# A helical minibinder against a carboxypeptidase regulatory-like domain

The target is a carboxypeptidase regulatory-like domain-containing protein from Pirellulales. Its site combines a largely hydrophobic strand surface with loops bearing charged and nonpolar side chains.

Target sequence: MARWLLIIAAALMAGCGGGDGAMQVTGVVTDAGGTPIPCEGGMILFQPATTGESTSGKHATGEVKPDGTFTMMTRIPGDGMQQGQYKVVLQLWKNYDKQELAVPKKYGDAATTPLEATVDGDHTHFEFKVEP

Starting 69-residue binder: SSEFRKAFLGGDKKLIAAIEKFISLMSGKPPEPAYKQILAALWAIRADKDVKDPEEEAEEIVEEFAKQQ

In silico complex, binder last:
Amino acid sequence: MARWLLIIAAALMAGCGGGDGAMQVTGVVTDAGGTPIPCEGGMILFQPATTGESTSGKHATGEVKPDGTFTMMTRIPGDGMQQGQYKVVLQLWKNYDKQELAVPKKYGDAATTPLEATVDGDHTHFEFKVEP
Amino acid sequence: SSEFRKAFLGGDKKLIAAIEKFISLMSGKPPEPAYKQILAALWAIRADKDVKDPEEEAEEIVEEFAKQQ
């Protein structure tokens, strides 16, 4: 009986054929010294890098909490995100009502952001050090 | 605020209607984490040029978020 259980567990992991490659991805945003940036929170977007036919992944997003932590989702909380290479777009808000950013505008545009991430089985937690 | 989410969604009337539907489904008081997360999901739809029907996708996401609450 025990030998059969091990085989069943392996088969379940192998049965997903690539349609089920969602990863649980988390991270934290800090200044260069590793300290949370004072903010009311924000949002982070992993946008698939534009490459030829080898581009993979789908846009994924997350709320960035005031302590800088985030968890990625593709559609709804908990569904994770696909493996791939991403540009990382970030908006942290010092004040939502005044619409004051806590980090430079360059992070908020895929064309100007210096942030990148490769999501795979070995890289599912990211630390982004940004200029406040 | 209504001004912030309009600016955040780039004035896209369909995405604005979707977040307003979510707020209504939550009786005008969505939990703050859910509100922030659905804004992030709609932001991803706006950013993704390959979405065939952004309005349909946004409505499906709104309904899925509401079920989780």

Binder helix 3 lies across target strand residues M43, L45 and T61. Helix 1 meets target W93 and Y96, and helix 4 follows the target loop carrying R75, I76 and P77. All structures and outcomes here are model predictions, untested by experiment.

Substitutions always refer to the binder. Each design is built on and compared with the reference, the best design up to that point.

## Helix 2 and the charged contacts

M26L makes the binder less likely to bind, by the model. Binder M26, in helix 2, has no persistent target contact, and the leucine variant cannot be placed reliably. The contacts do not explain this loss, and the reference stays.

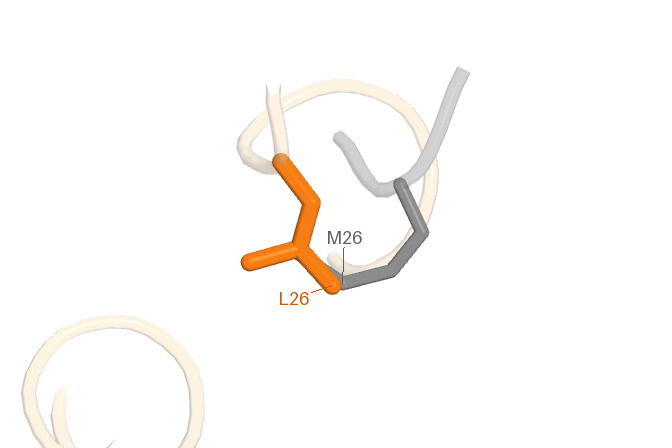
M26L, with no target residue near enough to draw; close-ups show old side chains in gray, new ones in orange and target residues in blue. Here and below, any dashes link polar atoms that lie close in one sampled model; some don't hold up in repeat predictions, and the text doesn't count them.

K36I with E57M also lowers the predicted likelihood of binding and is dropped. Binder K36, in helix 3, rests against target M43, E63 and Y96, while binder E57, in helix 4, forms a salt bridge with target R75. Both charges give way to nonpolar groups and the pose becomes uncertain, but either substitution could be responsible.

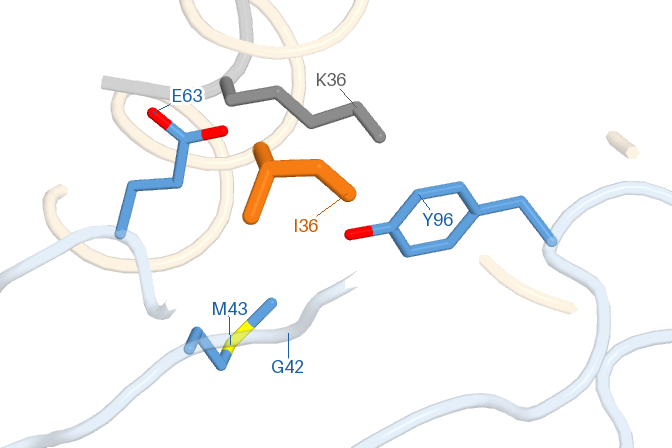
K36I beside target M43, E63 and Y96.

With I61V, the model finds binding more likely, and this design becomes the reference. Valine is one carbon smaller than isoleucine, yet both only graze target R75 from helix 4. The contacts offer no reason for the gain.

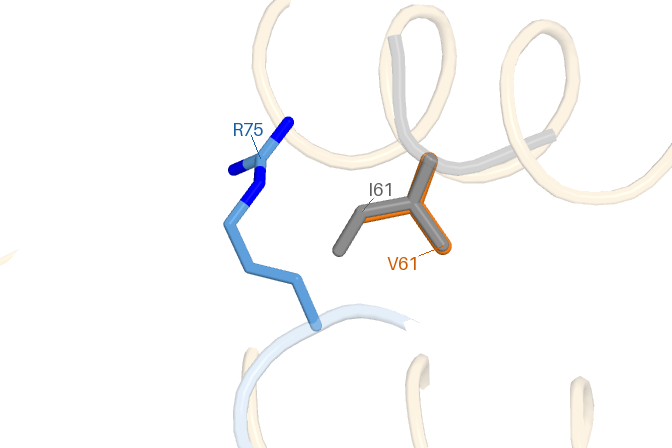
I61V beside target R75.

D48N with E57R is far less likely to bind, by the model, and is set aside. In the reference, binder loop residue D48 pairs with target K58 and leans on target H59, while binder E57 pairs with target R75. The variant has no dependable pose. Neutralizing one acid and reversing the other may jointly spoil the match to these basic residues.

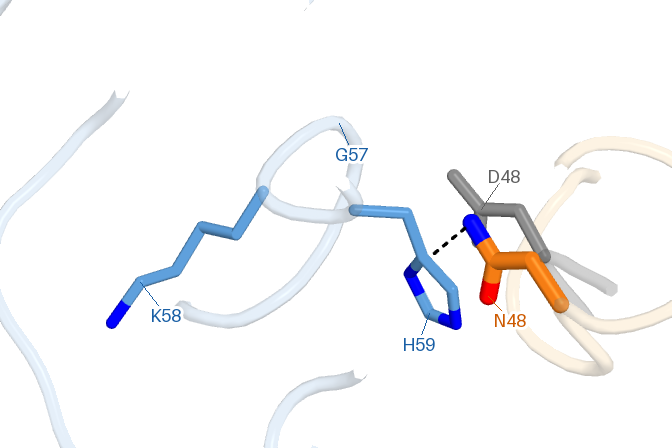
D48N beside target K58 and H59.

E57K with E64L raises the predicted likelihood of binding and gives the new reference. Both helix 4 glutamates had formed salt bridges with target R75. Binder K57 makes no lasting contact, whereas L64 lies against target I76. Leucine suits that nonpolar neighbor and may offset the lost charge pairs, although the two effects are not separated.

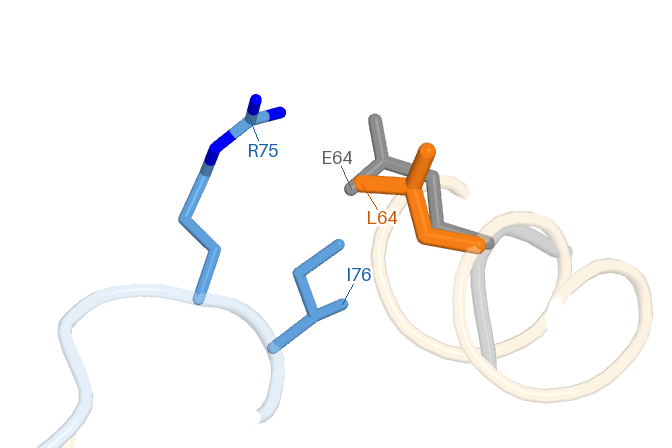
E64L beside target R75 and I76.

## The ends of helix 3

P33E leaves the design far less likely to bind, by the model, and is not kept. Binder P33, early in helix 3, only brushes target E63. The glutamate gains a salt bridge with target K65 but sits near the like charge of E63, and binder L39 loses target M43. Repulsion and disturbed packing plausibly outweigh the new pair.

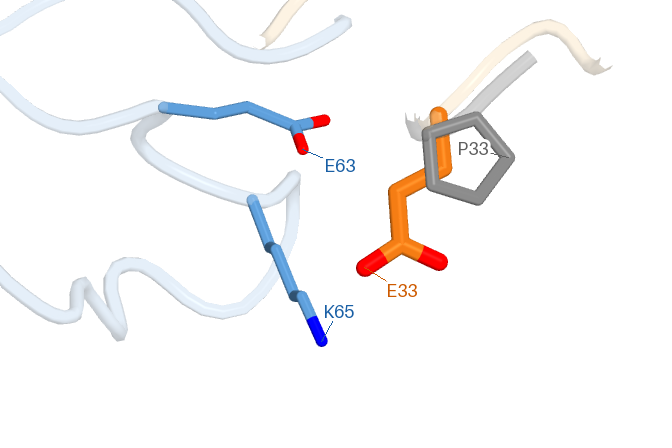
P33E beside target E63 and K65.

A47S makes predicted binding much less likely, so alanine stays. At the far end of helix 3, binder A47 lightly contacts target L45, Q47 and H59, and the model cannot settle on a pose with serine there. These light contacts explain little, though a small, nonpolar residue that favors helices may fit best.

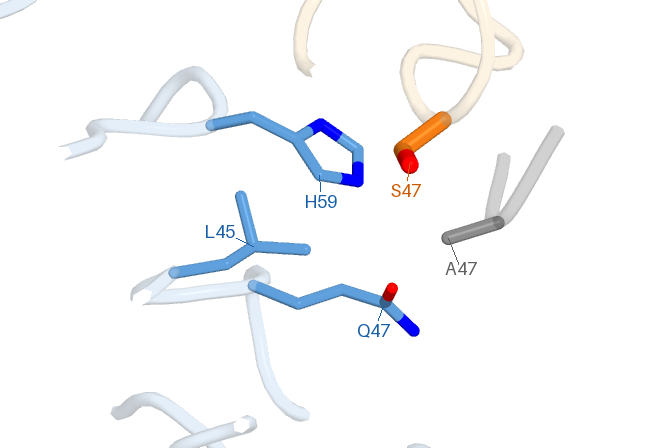
A47S beside target L45, Q47 and H59.

## The loop and strand surfaces

E60D with F65L is far less likely to bind, by the model, and is discarded. In helix 4 of the reference, E60 just reaches target R75, and F65 covers target M73, I76 and P77. Aspartate shortens the acid and favors helices less, while leucine replaces a flat ring with a branched chain. The pose is unreliable, and neither substitution can be singled out.

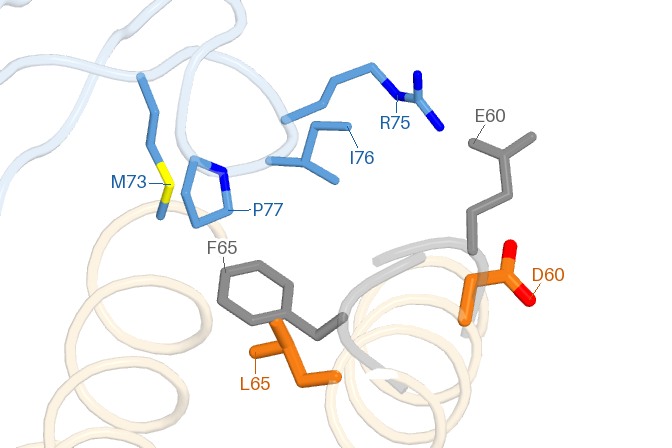
F65L and E60D beside target M73, R75, I76 and P77.

For W43F with K49P, the predicted chance of binding falls steeply, and the reference stands. Binder W43, in helix 3, spans target M43, I44, L45 and V89, while binder loop residue K49 has no stable contact. No trustworthy pose emerges. The smaller ring may underfill this hydrophobic patch, or proline may distort the loop.

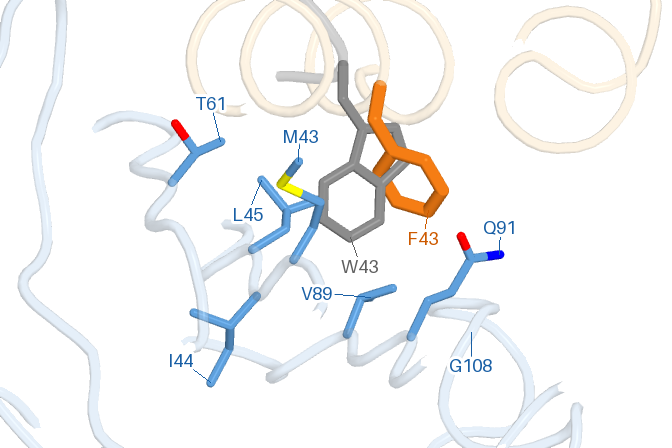
W43F beside target M43, I44, L45 and V89.

A41Y with V61I is also much less likely to bind, by the model, and is abandoned. Binder A41, in helix 3, sits at the margin of target T61, M73 and R75, and binder V61 skims R75. The variant's placement is uncertain. Tyrosine may be too bulky here, but the design also undoes the favorable valine substitution.

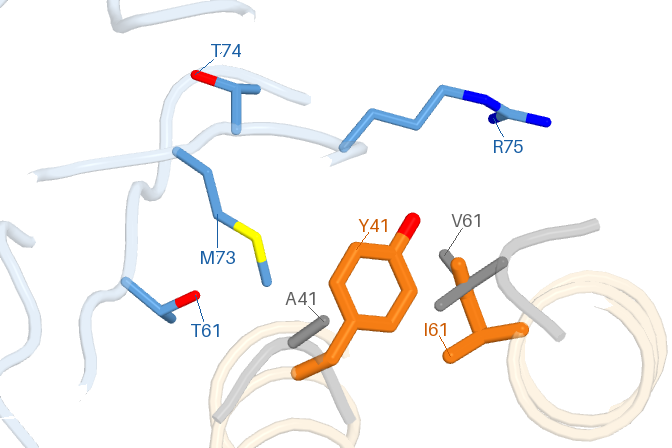
A41Y and V61I beside target T61, M73 and R75.

A40I with A47E greatly reduces the predicted likelihood of binding and is not carried forward. Binder A40, in mid-helix 3, touches target T61 and makes a backbone hydrogen bond to it. Isoleucine spreads across target T61, G62 and E63 without that bond, while binder E47 retains only faint contact with target L45 and H59.

Elsewhere, binder A7 gains target W93 and Y96, and binder K36 forms a salt bridge with target E63. Binder F4, K36 and L39 lose target W93, Y96 and M43, respectively. This suggests that the larger side chains, singly or together, shift the binder's seating.

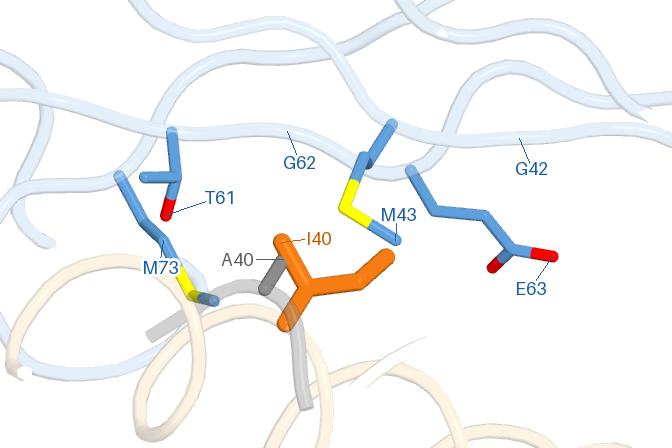
A40I beside target T61, G62 and E63.

## Hydrogen bonds from helices 3 and 4

Q68E is far less likely to bind, by the model, so glutamine remains. Binder Q68, near the end of helix 4, rests on target I76 and hydrogen-bonds to the backbone of target P77. Glutamate has a similar shape but cannot donate a hydrogen bond to a backbone carbonyl, which may be why the pose becomes doubtful.

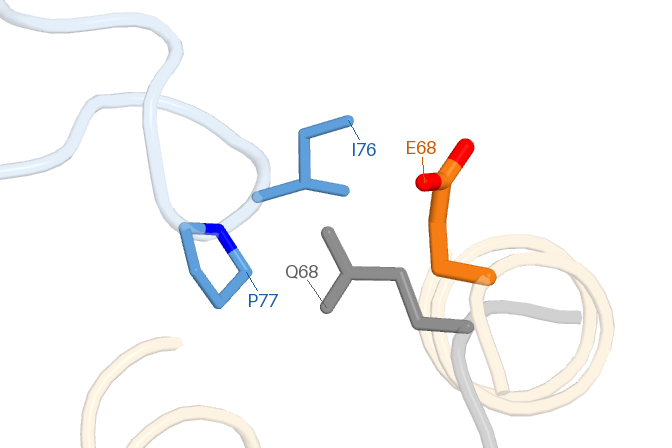
Q68E beside target I76 and P77.

With A40S, predicted binding becomes much less likely, and alanine is retained. The variant lacks a reliable pose, although serine could in principle keep the backbone bond to target T61. This close approach probably suits a side chain that is both small and nonpolar.

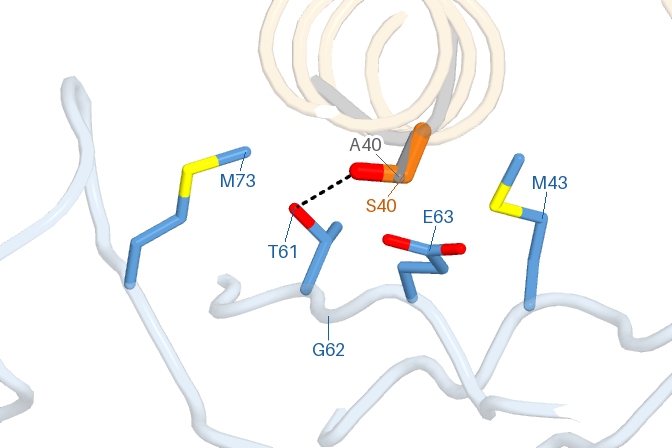
A40S beside target T61, G62 and E63.

Q68I is likewise far less likely to bind, by the model, and is dropped. Isoleucine could complement target I76, but it has no side-chain donor for the P77 backbone, and its placement is unresolved. Together with Q68E, this suggests that the glutamine amide matters more than nonpolar contact here.

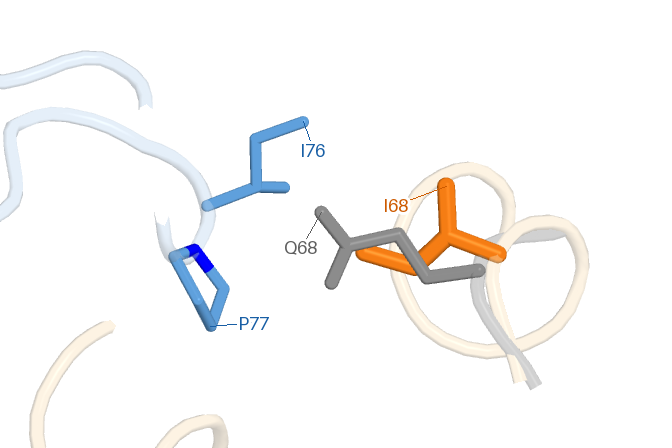
Q68I, laid onto the earlier design's pose, beside target I76 and P77.

## Packing along helices 3 and 4

K57E with F65I makes the design far more likely to bind, by the model, and it becomes the reference. Binder position 57 goes from no steady contact back to a salt bridge with target R75. Binder I65 keeps target I76 and P77 but gives up the phenylalanine's contact with M73.

In helix 3, K36 gains target M43, A40 trades side-chain contact with target T61 for G62, and A44 loses T61. The restored charge pair and adjusted packing may both help, and neither substitution is tested alone.

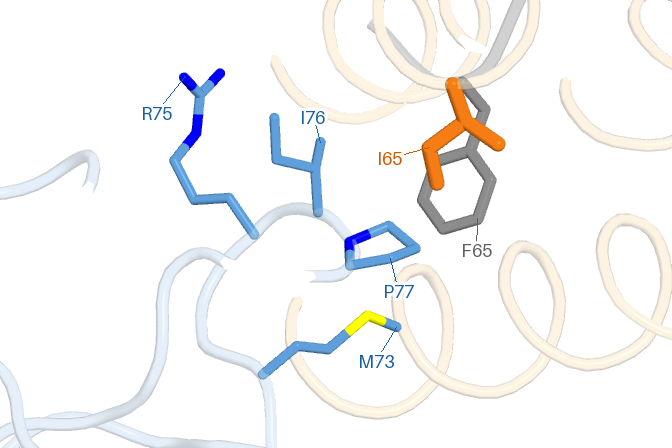
F65I beside target M73, I76 and P77.

A40I with V61I sharply lowers the predicted likelihood of binding, leaving the reference unchanged. Binder A40 lies against target G62 and keeps its backbone bond to T61, while binder V61 remains at the fringe of target R75. The variant cannot be positioned with confidence. Crowding at position 40 would fit the earlier results, though losing the valine may also contribute.

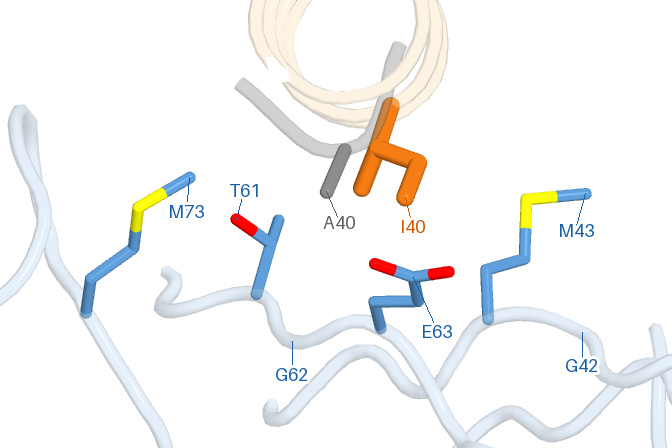
A40I beside target T61, G62 and E63.

L39M with Q68I is much less likely to bind, by the model, and is not kept. Binder L39, in helix 3, contacts target M43, and binder Q68 bonds to the target P77 backbone. The variant's pose is again uncertain. Since Q68I alone was already costly in an earlier reference, the effect of the more flexible methionine is unknown.

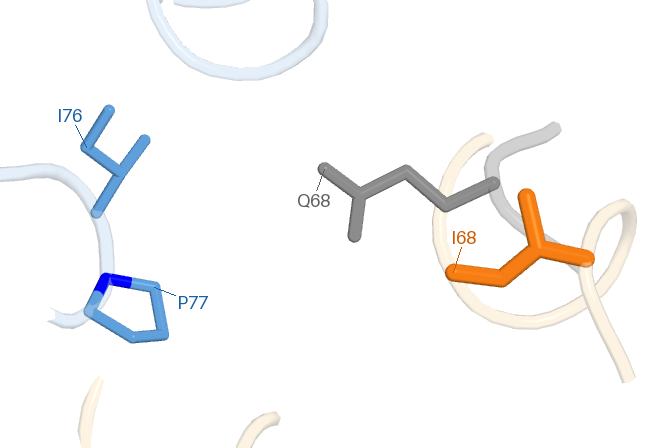
Q68I beside target I76 and P77.

## What the predictions favor at this site

The best design overall carries I61V, E64L and F65I, with the original glutamate restored at position 57. By the model, it is far more likely to bind than the starting design, and its interface is predicted with confidence.

Final binder: SSEFRKAFLGGDKKLIAAIEKFISLMSGKPPEPAYKQILAALWAIRADKDVKDPEEEAEEVVELIAKQQ

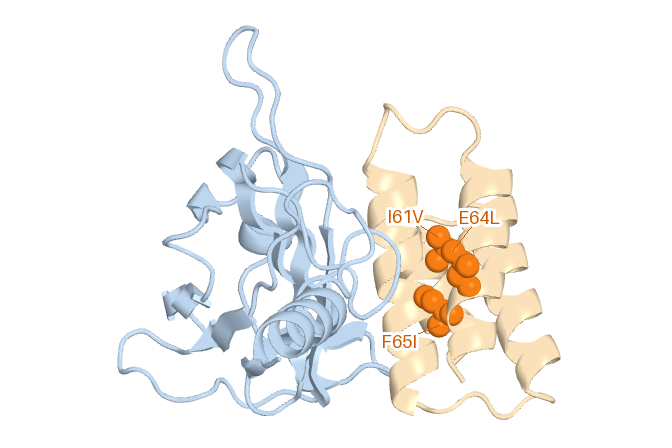
The final complex, with the target in pale blue, the binder in pale orange and side chains that differ from the start as orange spheres.

On the strands, the predictions favor hydrophobic cover. Binder W43 spans target M43, I44, L45, V89 and Q91, and binder F8 and L39 add contact with target M43. Binder F4 meets target W93 and Y96, and the long side chain of binder K36 lies along target M43, E63 and Y96. Alanine is preferred at binder positions 40 and 47, whose backbones hydrogen-bond to target T61 and H59, with binder D48 also resting against H59.

Along the target loop, the predictions favor glutamates at binder positions 57 and 60 facing R75, and aliphatic residues, L64 and I65, against I76 and P77. Binder position 68 suits glutamine, which can donate to the target P77 backbone, and position 61 suits valine over isoleucine.

They disfavor larger or polar side chains at binder positions 40 and 47, an acid at position 33 near target E63, loss of the amide at position 68, and leucine in place of M26. Shrinking binder W43, enlarging A41 and removing the charge of K36 or D48 also warrant caution, although each is tested only alongside another substitution.